A review of antibody Fv designs against ornithine decarboxylase antizyme

A tyrosine on one of the target's helices was the landmark of this site, with both VH and VL of the starting antibody resting against it. The target was ornithine decarboxylase antizyme from Pristionchus pacificus, possibly a single domain of it. Every structure described here, and every gain, loss or unchanged result, was estimated by computation rather than measured.

Target sequence: MSSSIVLSNNNSNSNSMSMIGQSPPCCSDVPNTPASEEMTRMVKNVVASWEWVPLGKDKVGIIIPADQDHRQVHKSRFVDLLEFCDETMKVKEVIAVFGRADLTVAAGFPRTLRYVGFRVVAPENFPPTLDATTHFAMTYVV

Starting design: VH: EVQLVESGGGLVQPGGSLRLSCAASEFTLRRYLMSWVRQAPGKGLEWVSVILLNGNTYYADSVKGRFTISRDSSKNTLYLQMNSLRAEDTAVYYCARLEIFTGFDYWGQGTLVTVSS VL: DIQMTQPPSPLFASVGDRVTITCRASQSIGFRLAWYQQKPGKAPKLLIYKADNLQSGVPSRFSGSGSETEFTLTISSLQPDDFATYYCQQRYEHPTTFGQGTKVEIK

Computed backbone of the complex, before any changes:
């Protein structure tokens, strides 16, 4: 999956393991901590094509394809991921991030997330590292 | 096996209050959307309230402002506080587990609430 | 709120009949519809979710179809255990709503 999101990451964590060559874009730096490596595994266990990024001090973004088929989402692993974000990563918000191209908000996977408890993020409230002109975002408060 | 056991139903006068409980076993209640659904005698199912994974709540218009859904994760128990009860609130109240993406996959056996003078 | 409409009850049928029960939504809900079976004195039981997915443990004679505003539950060959009331439910938005139910009775 190629990402069109422009991200700014702080690499302040102590190194514990390197994940060299994980992504075609070289500039999406996720800290190499045990928690960050487990986060990547947890995300991939829900849907293999999903990715994640930190979005400031207490938020994480989950990058989801615009055409995500709900039938491919493993529901118990999705709940596990939300719990992990709350209990281990200690974030306050989990943000589902979609590219706007080919996105069907009213009937597609975003509707499913709204039913679960995600809320649309208005463009003026986007995290500063996300581009509201090219992306759609929904937030889940943990 | 997954169980949901409702309690706290009974006879109450109009204007009164009642608190229903639903004890969950063999699963963690906070990991599911949880709902109350009621059924008046001889009538169909009426959804009452839901509490979402993050604790946000929704109510049917007929109970909004009078009923409060809540949960206590340490006791793995769902509650429905019912205030200002009316005769039309008379029903069997079911506690139902909502697995995300599917439906109400487990129901309790219900507790009867009768609102009558 | 989204209104869910089912045909008038009761629907009379004999063992072995192919039975169809319809449900109409007051607006498009995509595929976000569930079907439940309820017998007297018992809690409802989930049969079908997302319009056409059979819940685990439900006999294969049950099937669902439809989308948007028109949905059907089909029992391919009615068995004695199938005389019950059937409810559809939209899961498109909160507040979620049920149809009024369709009772299948012996002819």
């Amino acid at each position: 999956m190629s990402s069109s999101i422009v991200l700014s990451n702080n690499n302040s964590n102590s190194n514990s393991m390197s994940m060299i060559g994980q992504s075609p874009p070289c500039c999406s730096d996720v800290p190499n901590t045990p928690a960050s490596e487990e986060m990547t595994r947890m995300v991939k266990n829900v849907v293999a094509s999903w990715e994640w990024v930190p979005l400031g001090k207490d938020k994480v973004g989950i990058i989801i394809p615009a055409d995500q088929d709900h039938r491919q989402v493993h529901k118990s692993r999705f709940v596990d991921l939300l719990e992990f974000c709350d209990e281990t990563m200690k974030v306050k918000e989990v943000i589902a991030v979609f590219g706007r191209a080919d996105l069907t908000v009213a009937a597609g996977f975003p509707r499913t997330l709204r039913y679960v408890g995600f809320r649309v993020v208005a463009p003026e409230n986007f995290p500063p590292t996300l581009d509201a002109t090219t992306h759609f975002a929904m937030t889940y408060v943990v | 096996e997954v169980q949901l056991v409702e309690s706290g139903g009974g006879l109450v006068q109009p204007g009164g209050s009642l608190r229903l409980s639903c004890a969950a076993s063999e699963f963690t209640l906070r990991r599911y959307l949880m709902s109350w659904v009621r059924q008046a005698p001889g009538k169909g199912l009426e959804w009452v309230s839901v509490i979402l994974l993050n604790g946000n709540t929704y109510y049917a218009d007929s109970v909004k402002g009078r009923f409060t859904i809540s949960r206590d994760s340490s006791k793995n128990t769902l509650y429905l506080q019912m205030n200002s009860l009316r005769a039309e609130d008379t029903a069997v109240y079911y506690c139902a587990r909502l697995e995300i993406f599917t439906g109400f996959d487990y129901w309790g056996q219900g507790t009867l609430v009768t609102v009558s003078s | 709120d989204i209104q869910m409409t089912q045909p008038p009850s009761p629907l009379f049928a004999s063992v072995g009949d192919r039975v169809t029960i319809t449900c109409r939504a007051s607006q498009s809900i995509g595929f976000r519809l569930a079907w439940y079976q309820q017998k007297p004195g018992k809690a409802p039981k989930l049969l079908i979710y997302k319009a056409d997915n059979l819940q685990s443990g439900v006999p294969s004679r049950f099937s669902g179809s439809g989308s948007e505003t028109e949905f059907t539950l089909t029992i391919s060959s009615l068995q004695p255990d199938d005389f019950a009331t059937y409810y559809c439910q939209q899961r498109y938005e909160h507040p979620t709503t049920f149809g009024q139910g369709t009772k299948v009775e012996i002819k």

Residues are numbered sequentially along each chain, not by an antibody scheme. Binder residues carry the prefix VH or VL, and all others belong to the target.

At the start, Tyr115 lay against VH Leu98, VL Arg91 and VL His94. VH Ile100 and VH Phe101 covered a largely nonpolar patch around Val116, while VH Arg31 formed salt bridges with Asp80 and Glu83. Each mutant was made from, and compared with, the best design so far, called the working design.

Mutant 1. Changing VH Phe101 to Tyr, VL Arg32 to Trp and VL Lys50 to Met ranked far worse, and no reliable binding pose emerged. VH Phe101 had sat against Val73, Lys75, Thr112 and Val116. VL Arg32 had hydrogen-bonded to Thr112 and the backbone of Ala107 and Gly108, and VL Lys50 to His70. Burying a hydroxyl or removing those hydrogen bonds could have been costly, but the effects could not be separated.

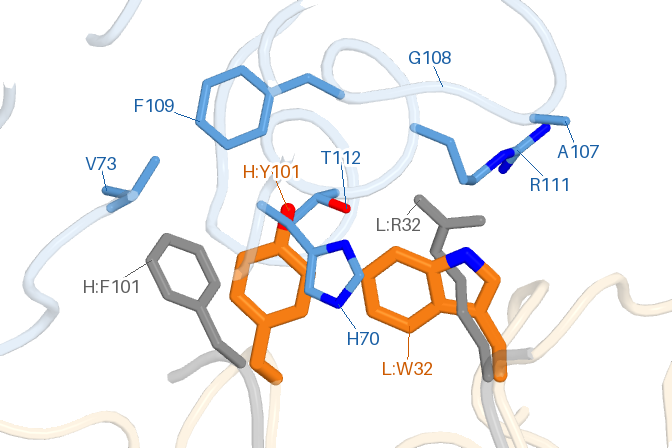
VH Phe101 to Tyr and VL Arg32 to Trp, overlaid on the earlier pose near His70, Val73, Arg111 and Thr112, with old side chains gray, new ones orange and target residues blue. Only one of the repeated predictions is pictured each time, with dashes for its possible hydrogen bonds; some don't hold up in repeat predictions, and the text doesn't count them.

Mutant 2. On its own, VL Arg32 to Thr was predicted to be severely damaging. The model could no longer place the antibody with confidence. This CDR-L1 arginine had lain along Arg111 and reached Ala107, Gly108 and Thr112, and a short, branched threonine was probably a poor substitute in these surroundings.

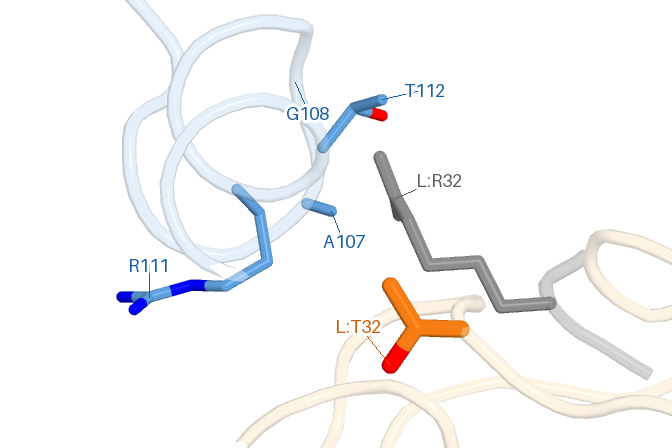
VL Arg32 to Thr, with target Ala107, Gly108, Arg111 and Thr112.

Mutant 3. VH Leu98 to Met, in CDR-H3, ranked far better and became the working design. Both side chains packed against Tyr115. VH Phe101 gained contact with Phe109, while VH Arg30 lost its salt bridge to Asp86 and VH Leu53 left Tyr140. The flexible, unbranched methionine may have fitted the tyrosine ring more comfortably and let the loop settle.

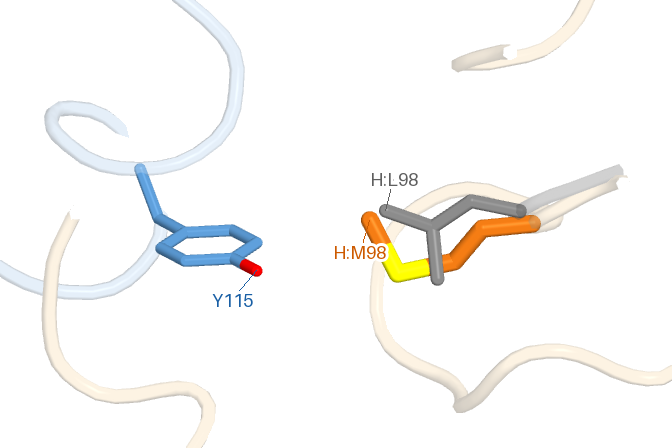
VH Leu98 to Met, beside target Tyr115.

Mutant 4. With VH Leu33 changed to Val, the design ranked far worse and had no dependable pose. This CDR-H1 leucine had only grazed Tyr115 and Val116, so its target contacts did not explain a loss of this size. It may have supported the neighbouring loops in a way that the shorter valine could not.

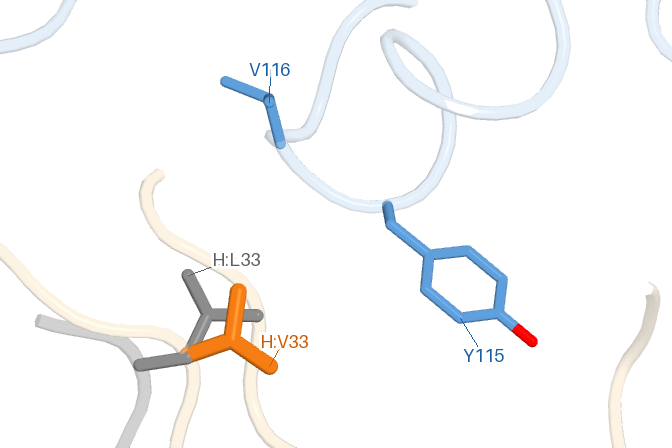
VH Leu33 to Val, near target Tyr115 and Val116.

Mutant 5. The combination of VH Ile100 to Glu, VL Tyr92 to Gln and VL His94 to Trp was predicted to be highly damaging, leaving the pose uncertain. VH Ile100 had packed against Phe78, Val79 and Val116, an unwelcoming setting for a charge. In CDR-L3, VL Tyr92 had engaged Ala106 and Arg111, and VL His94 had contacted Tyr115 and hydrogen-bonded to its backbone. Any of these changes could have contributed.

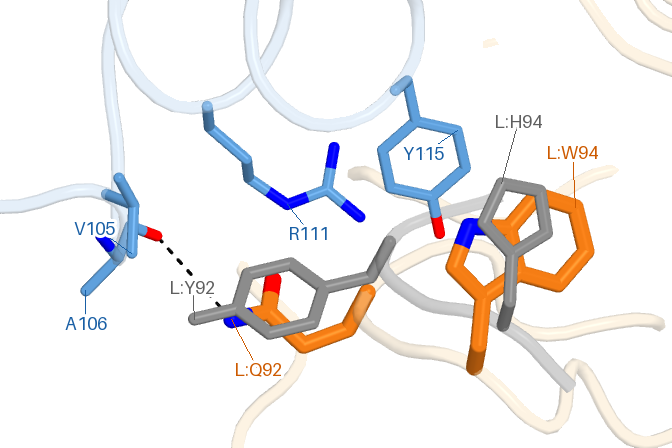
VL Tyr92 to Gln and VL His94 to Trp, with target Ala106, Arg111 and Tyr115.

Mutant 6. VL Arg91 to Met was predicted to be strongly advantageous and was carried forward. The arginine had packed against Tyr115 without a salt bridge or hydrogen bond to the target, and methionine kept that packing. The likely benefit was covering the ring without having to bury a positive charge.

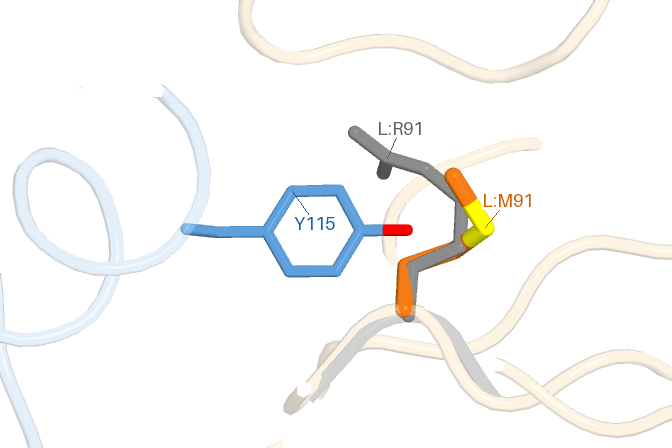
VL Arg91 to Met, beside target Tyr115.

Mutant 7. Together, VH Asn56 to Val, VL Arg32 to Asn and VL His94 to Tyr ranked better, and all three entered the working design. VL Tyr94 kept the packing and backbone hydrogen bond with Tyr115, and VH Phe101 gained contact with Leu113. VH Asn56 had only brushed Arg119, and the valine found no lasting partner. VL Asn32 gave up the arginine's hydrogen bonds to Gly108 and Thr112 and made only faint contact. Those bonds were therefore dispensable in this setting, so their loss may not fully explain mutant 2. No single change could be credited with the gain.

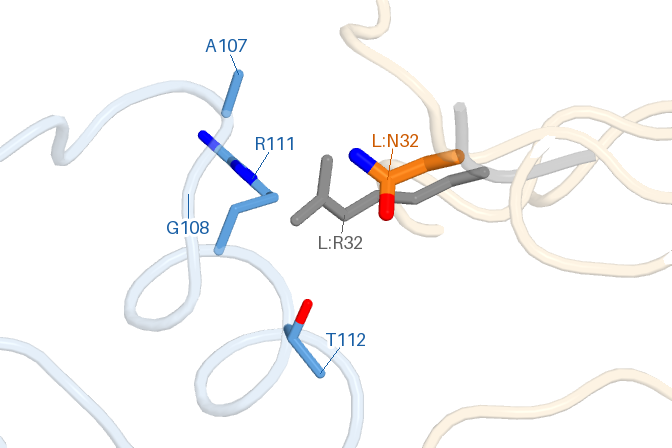
VL Arg32 to Asn, with target Ala107, Gly108, Arg111 and Thr112.

Mutant 8. Changing VH Leu33 to Asn, VH Leu53 to Phe and VL Tyr94 to Phe ranked far worse. VH Asn33 traded packing on Val116 for a hydrogen bond to the Tyr115 backbone, while VL Phe94, lacking a hydroxyl, lost its own bond to that backbone. In CDR-H2, VH Phe53 shifted from Val79 to Leu82, Val116 and Tyr140, and VH Asn54 lost its backbone hydrogen bond with Tyr140. New contacts appeared elsewhere, including VH Phe101 with His70, but apparently did not make up for the disturbance.

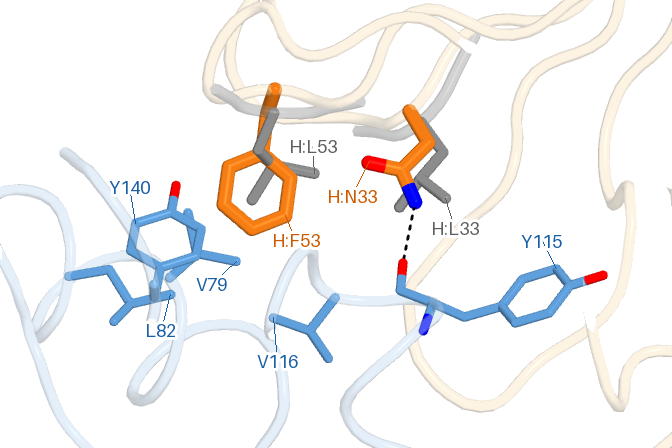
VH Leu53 to Phe and VH Leu33 to Asn, with target Val79, Leu82, Tyr115, Val116 and Tyr140.

Mutant 9. VL Met91 to Phe was predicted to be tolerated, with no clear gain, so methionine stayed. Phenylalanine also packed against Tyr115, and VH Leu33 picked up contact with that residue. Since both ranked above arginine here, uncharged hydrophobic cover seemed to matter more than exact shape.

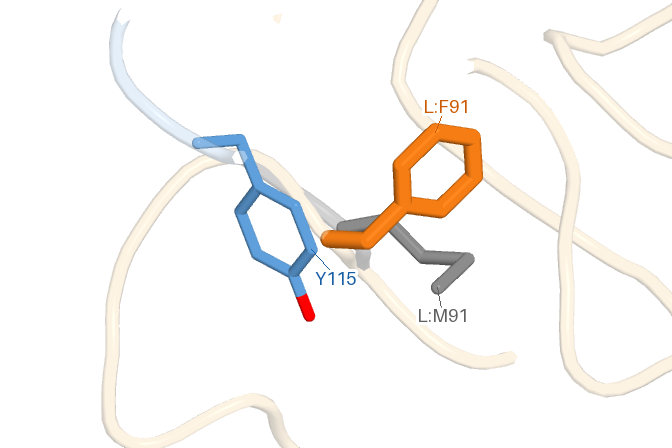
VL Met91 to Phe, beside target Tyr115.

Mutant 10. Changing VH Arg30 to Gly left the ranking about level and was not adopted. The arginine had lost its salt bridge to Asp86 in mutant 3, and neither it nor glycine now made steady contact with the target. There was presumably little left to lose.

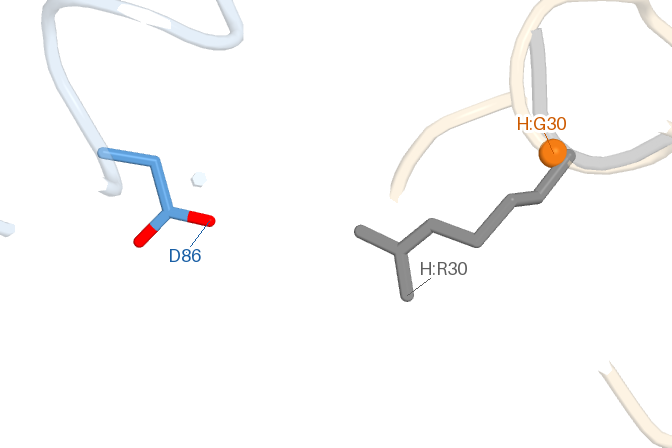
VH Arg30 to Gly, with target Asp86.

Mutant 11. VH Glu99 to Gln ranked about the same, and glutamate was retained. Its starting salt bridge with Lys75 was already absent from the working design, leaving only packing against that lysine. The similarly shaped glutamine did likewise, suggesting that the charge added little.

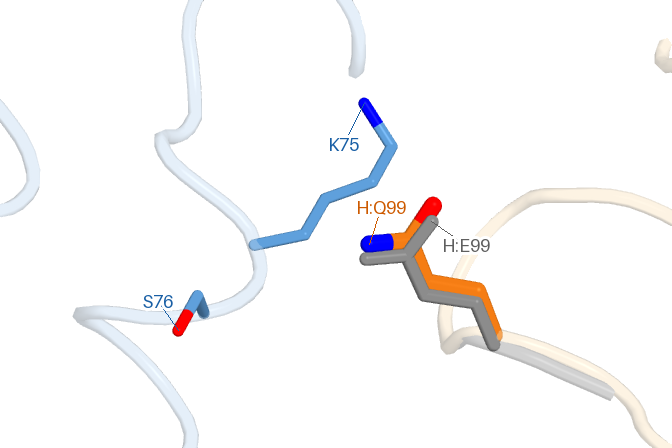
VH Glu99 to Gln, near target Lys75 and Ser76.

Mutant 12. A mutant carrying VH Leu33 to Ile, VH Leu53 to Glu and VL Asn32 to Leu ranked far worse. VH Ile33 still met Val116 and VL Leu32 packed against Arg111, but VH Glu53 lost the leucine's close contact with Val79. Hydrogen bonds from VH Arg31 to Ser76 and from VL Tyr92 to Arg111 disappeared, and VL Lys50 switched its bond from Thr112 to His70. A carboxylate beside nonpolar Val79 and Leu82 was one plausible cause, though it was not tested alone.

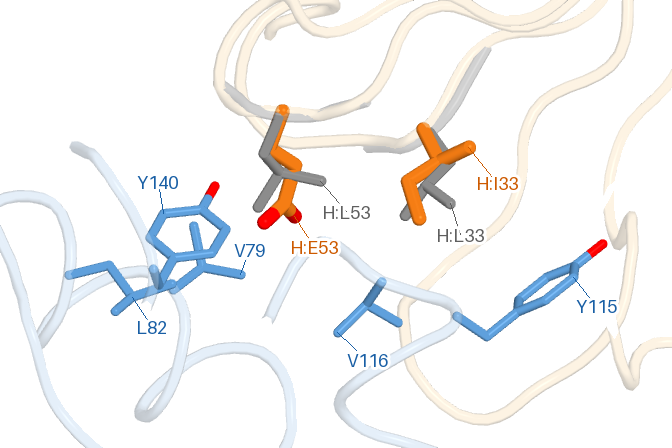
VH Leu53 to Glu and VH Leu33 to Ile, with target Val79, Leu82, Tyr115, Val116 and Tyr140.

Mutant 13. VL Tyr92 to Phe was predicted to be neutral and was not kept. Removing the hydroxyl cost the side chain's hydrogen bonds to Arg111 and the Ala106 backbone. The ring still lay against Arg111 and the main-chain hydrogen bond to it survived, so these were probably the more useful interactions.

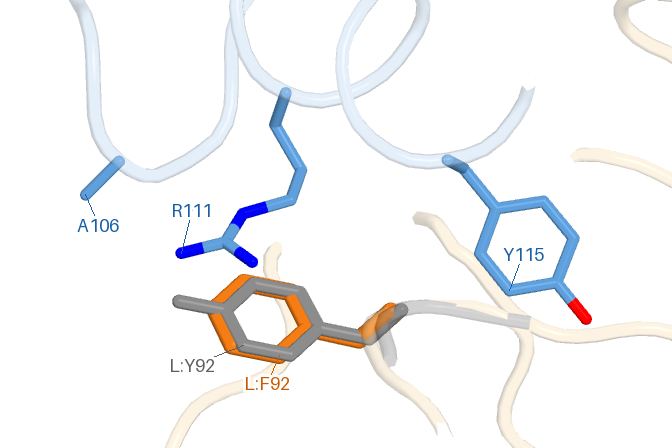
VL Tyr92 to Phe, with target Ala106, Arg111 and Tyr115.

Mutant 14. VH Thr102 to Gln made no appreciable difference to the ranking, and threonine stayed. Both residues packed against Lys75, which suggested that this CDR-H3 position had room for a longer polar side chain but gained nothing from it.

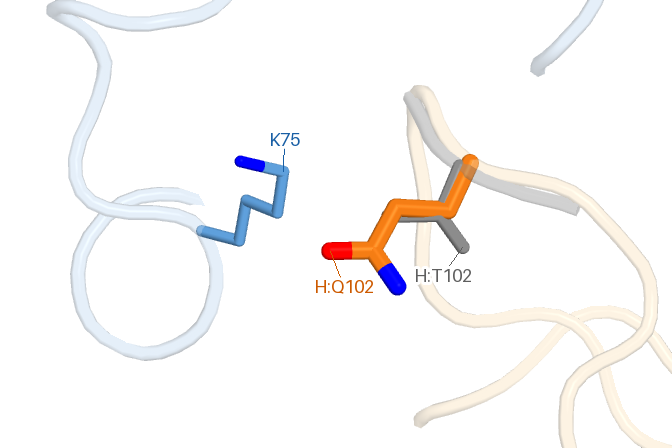
VH Thr102 to Gln, beside target Lys75.

Mutant 15. VH Ile100 to Glu, this time alone, ranked worse. Isoleucine had packed against Lys75, Phe78 and Val116, whereas glutamate kept only Val116 and formed no salt bridge with the lysine. VH Phe101 also lost contact with Leu113, though VL Tyr92 gained packing on Ala106. The patch appeared to prefer a hydrophobic side chain, which may account for part of the larger loss in mutant 5.

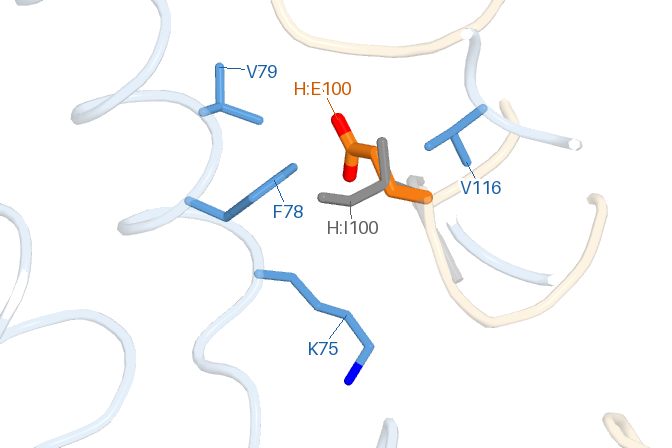
VH Ile100 to Glu, with target Lys75, Phe78, Val79 and Val116.

Mutant 16. VL Asn53 to Ser, in CDR-L2, was predicted to be tolerated without benefit and was left out. Both small polar residues only skimmed His70 and Arg71, as expected of a position on the rim of the interface.

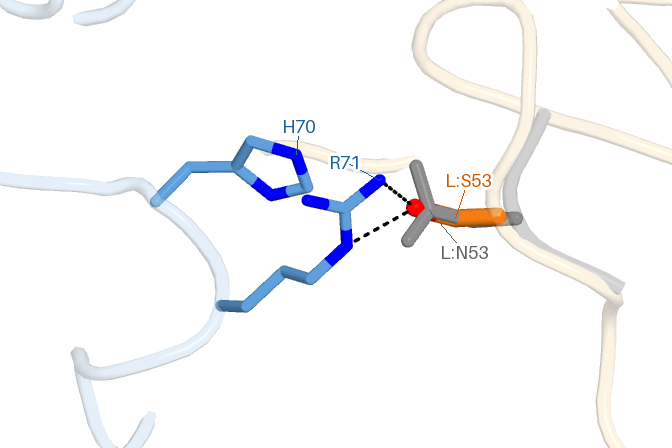
VL Asn53 to Ser, near target His70 and Arg71.

The best design overall was mutant 7. It ranked far better than the start and had a confidently predicted interface. It carried VH Asn56 to Val, VH Leu98 to Met, VL Arg32 to Asn, VL Arg91 to Met and VL His94 to Tyr.

Final design: VH: EVQLVESGGGLVQPGGSLRLSCAASEFTLRRYLMSWVRQAPGKGLEWVSVILLNGVTYYADSVKGRFTISRDSSKNTLYLQMNSLRAEDTAVYYCARMEIFTGFDYWGQGTLVTVSS VL: DIQMTQPPSPLFASVGDRVTITCRASQSIGFNLAWYQQKPGKAPKLLIYKADNLQSGVPSRFSGSGSETEFTLTISSLQPDDFATYYCQQMYEYPTTFGQGTKVEIK

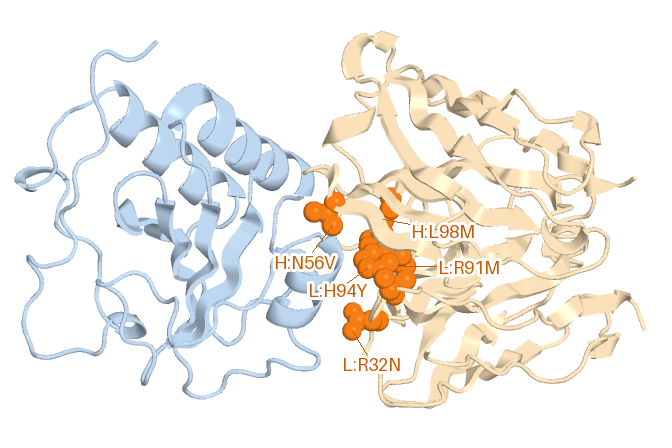
The whole final complex, with the target pale blue, the binder pale orange and side chains that differ from the start as orange spheres.

The predictions favored, above all, uncharged cover for Tyr115: methionine at VH 98 and methionine or phenylalanine at VL 91. Beside them, histidine or tyrosine at VL 94 could hydrogen-bond to the Tyr115 backbone. The adjoining patch of Phe78, Phe109, Leu113 and Val116 suited hydrophobic side chains, supplied by VH Ile100 and VH Phe101, with leucines at VH 33 and VH 53 covering Val116 and Val79. Against Arg111, either tyrosine or phenylalanine served at VL 92.

Around this core, the best model paired VH Arg31 with Asp80 and Glu83, VH Asn54 with the backbone of Tyr140 and Val141, and VL Lys50 with Thr112, although none of these was varied alone. VH 30, VH 99, VH 102 and VL 53 each accepted the one replacement tried. The predictions argued against charge at VL 91 or VH 100, valine at VH 33 and threonine at VL 32, and they cautioned against changing VH 33 and VH 53 together.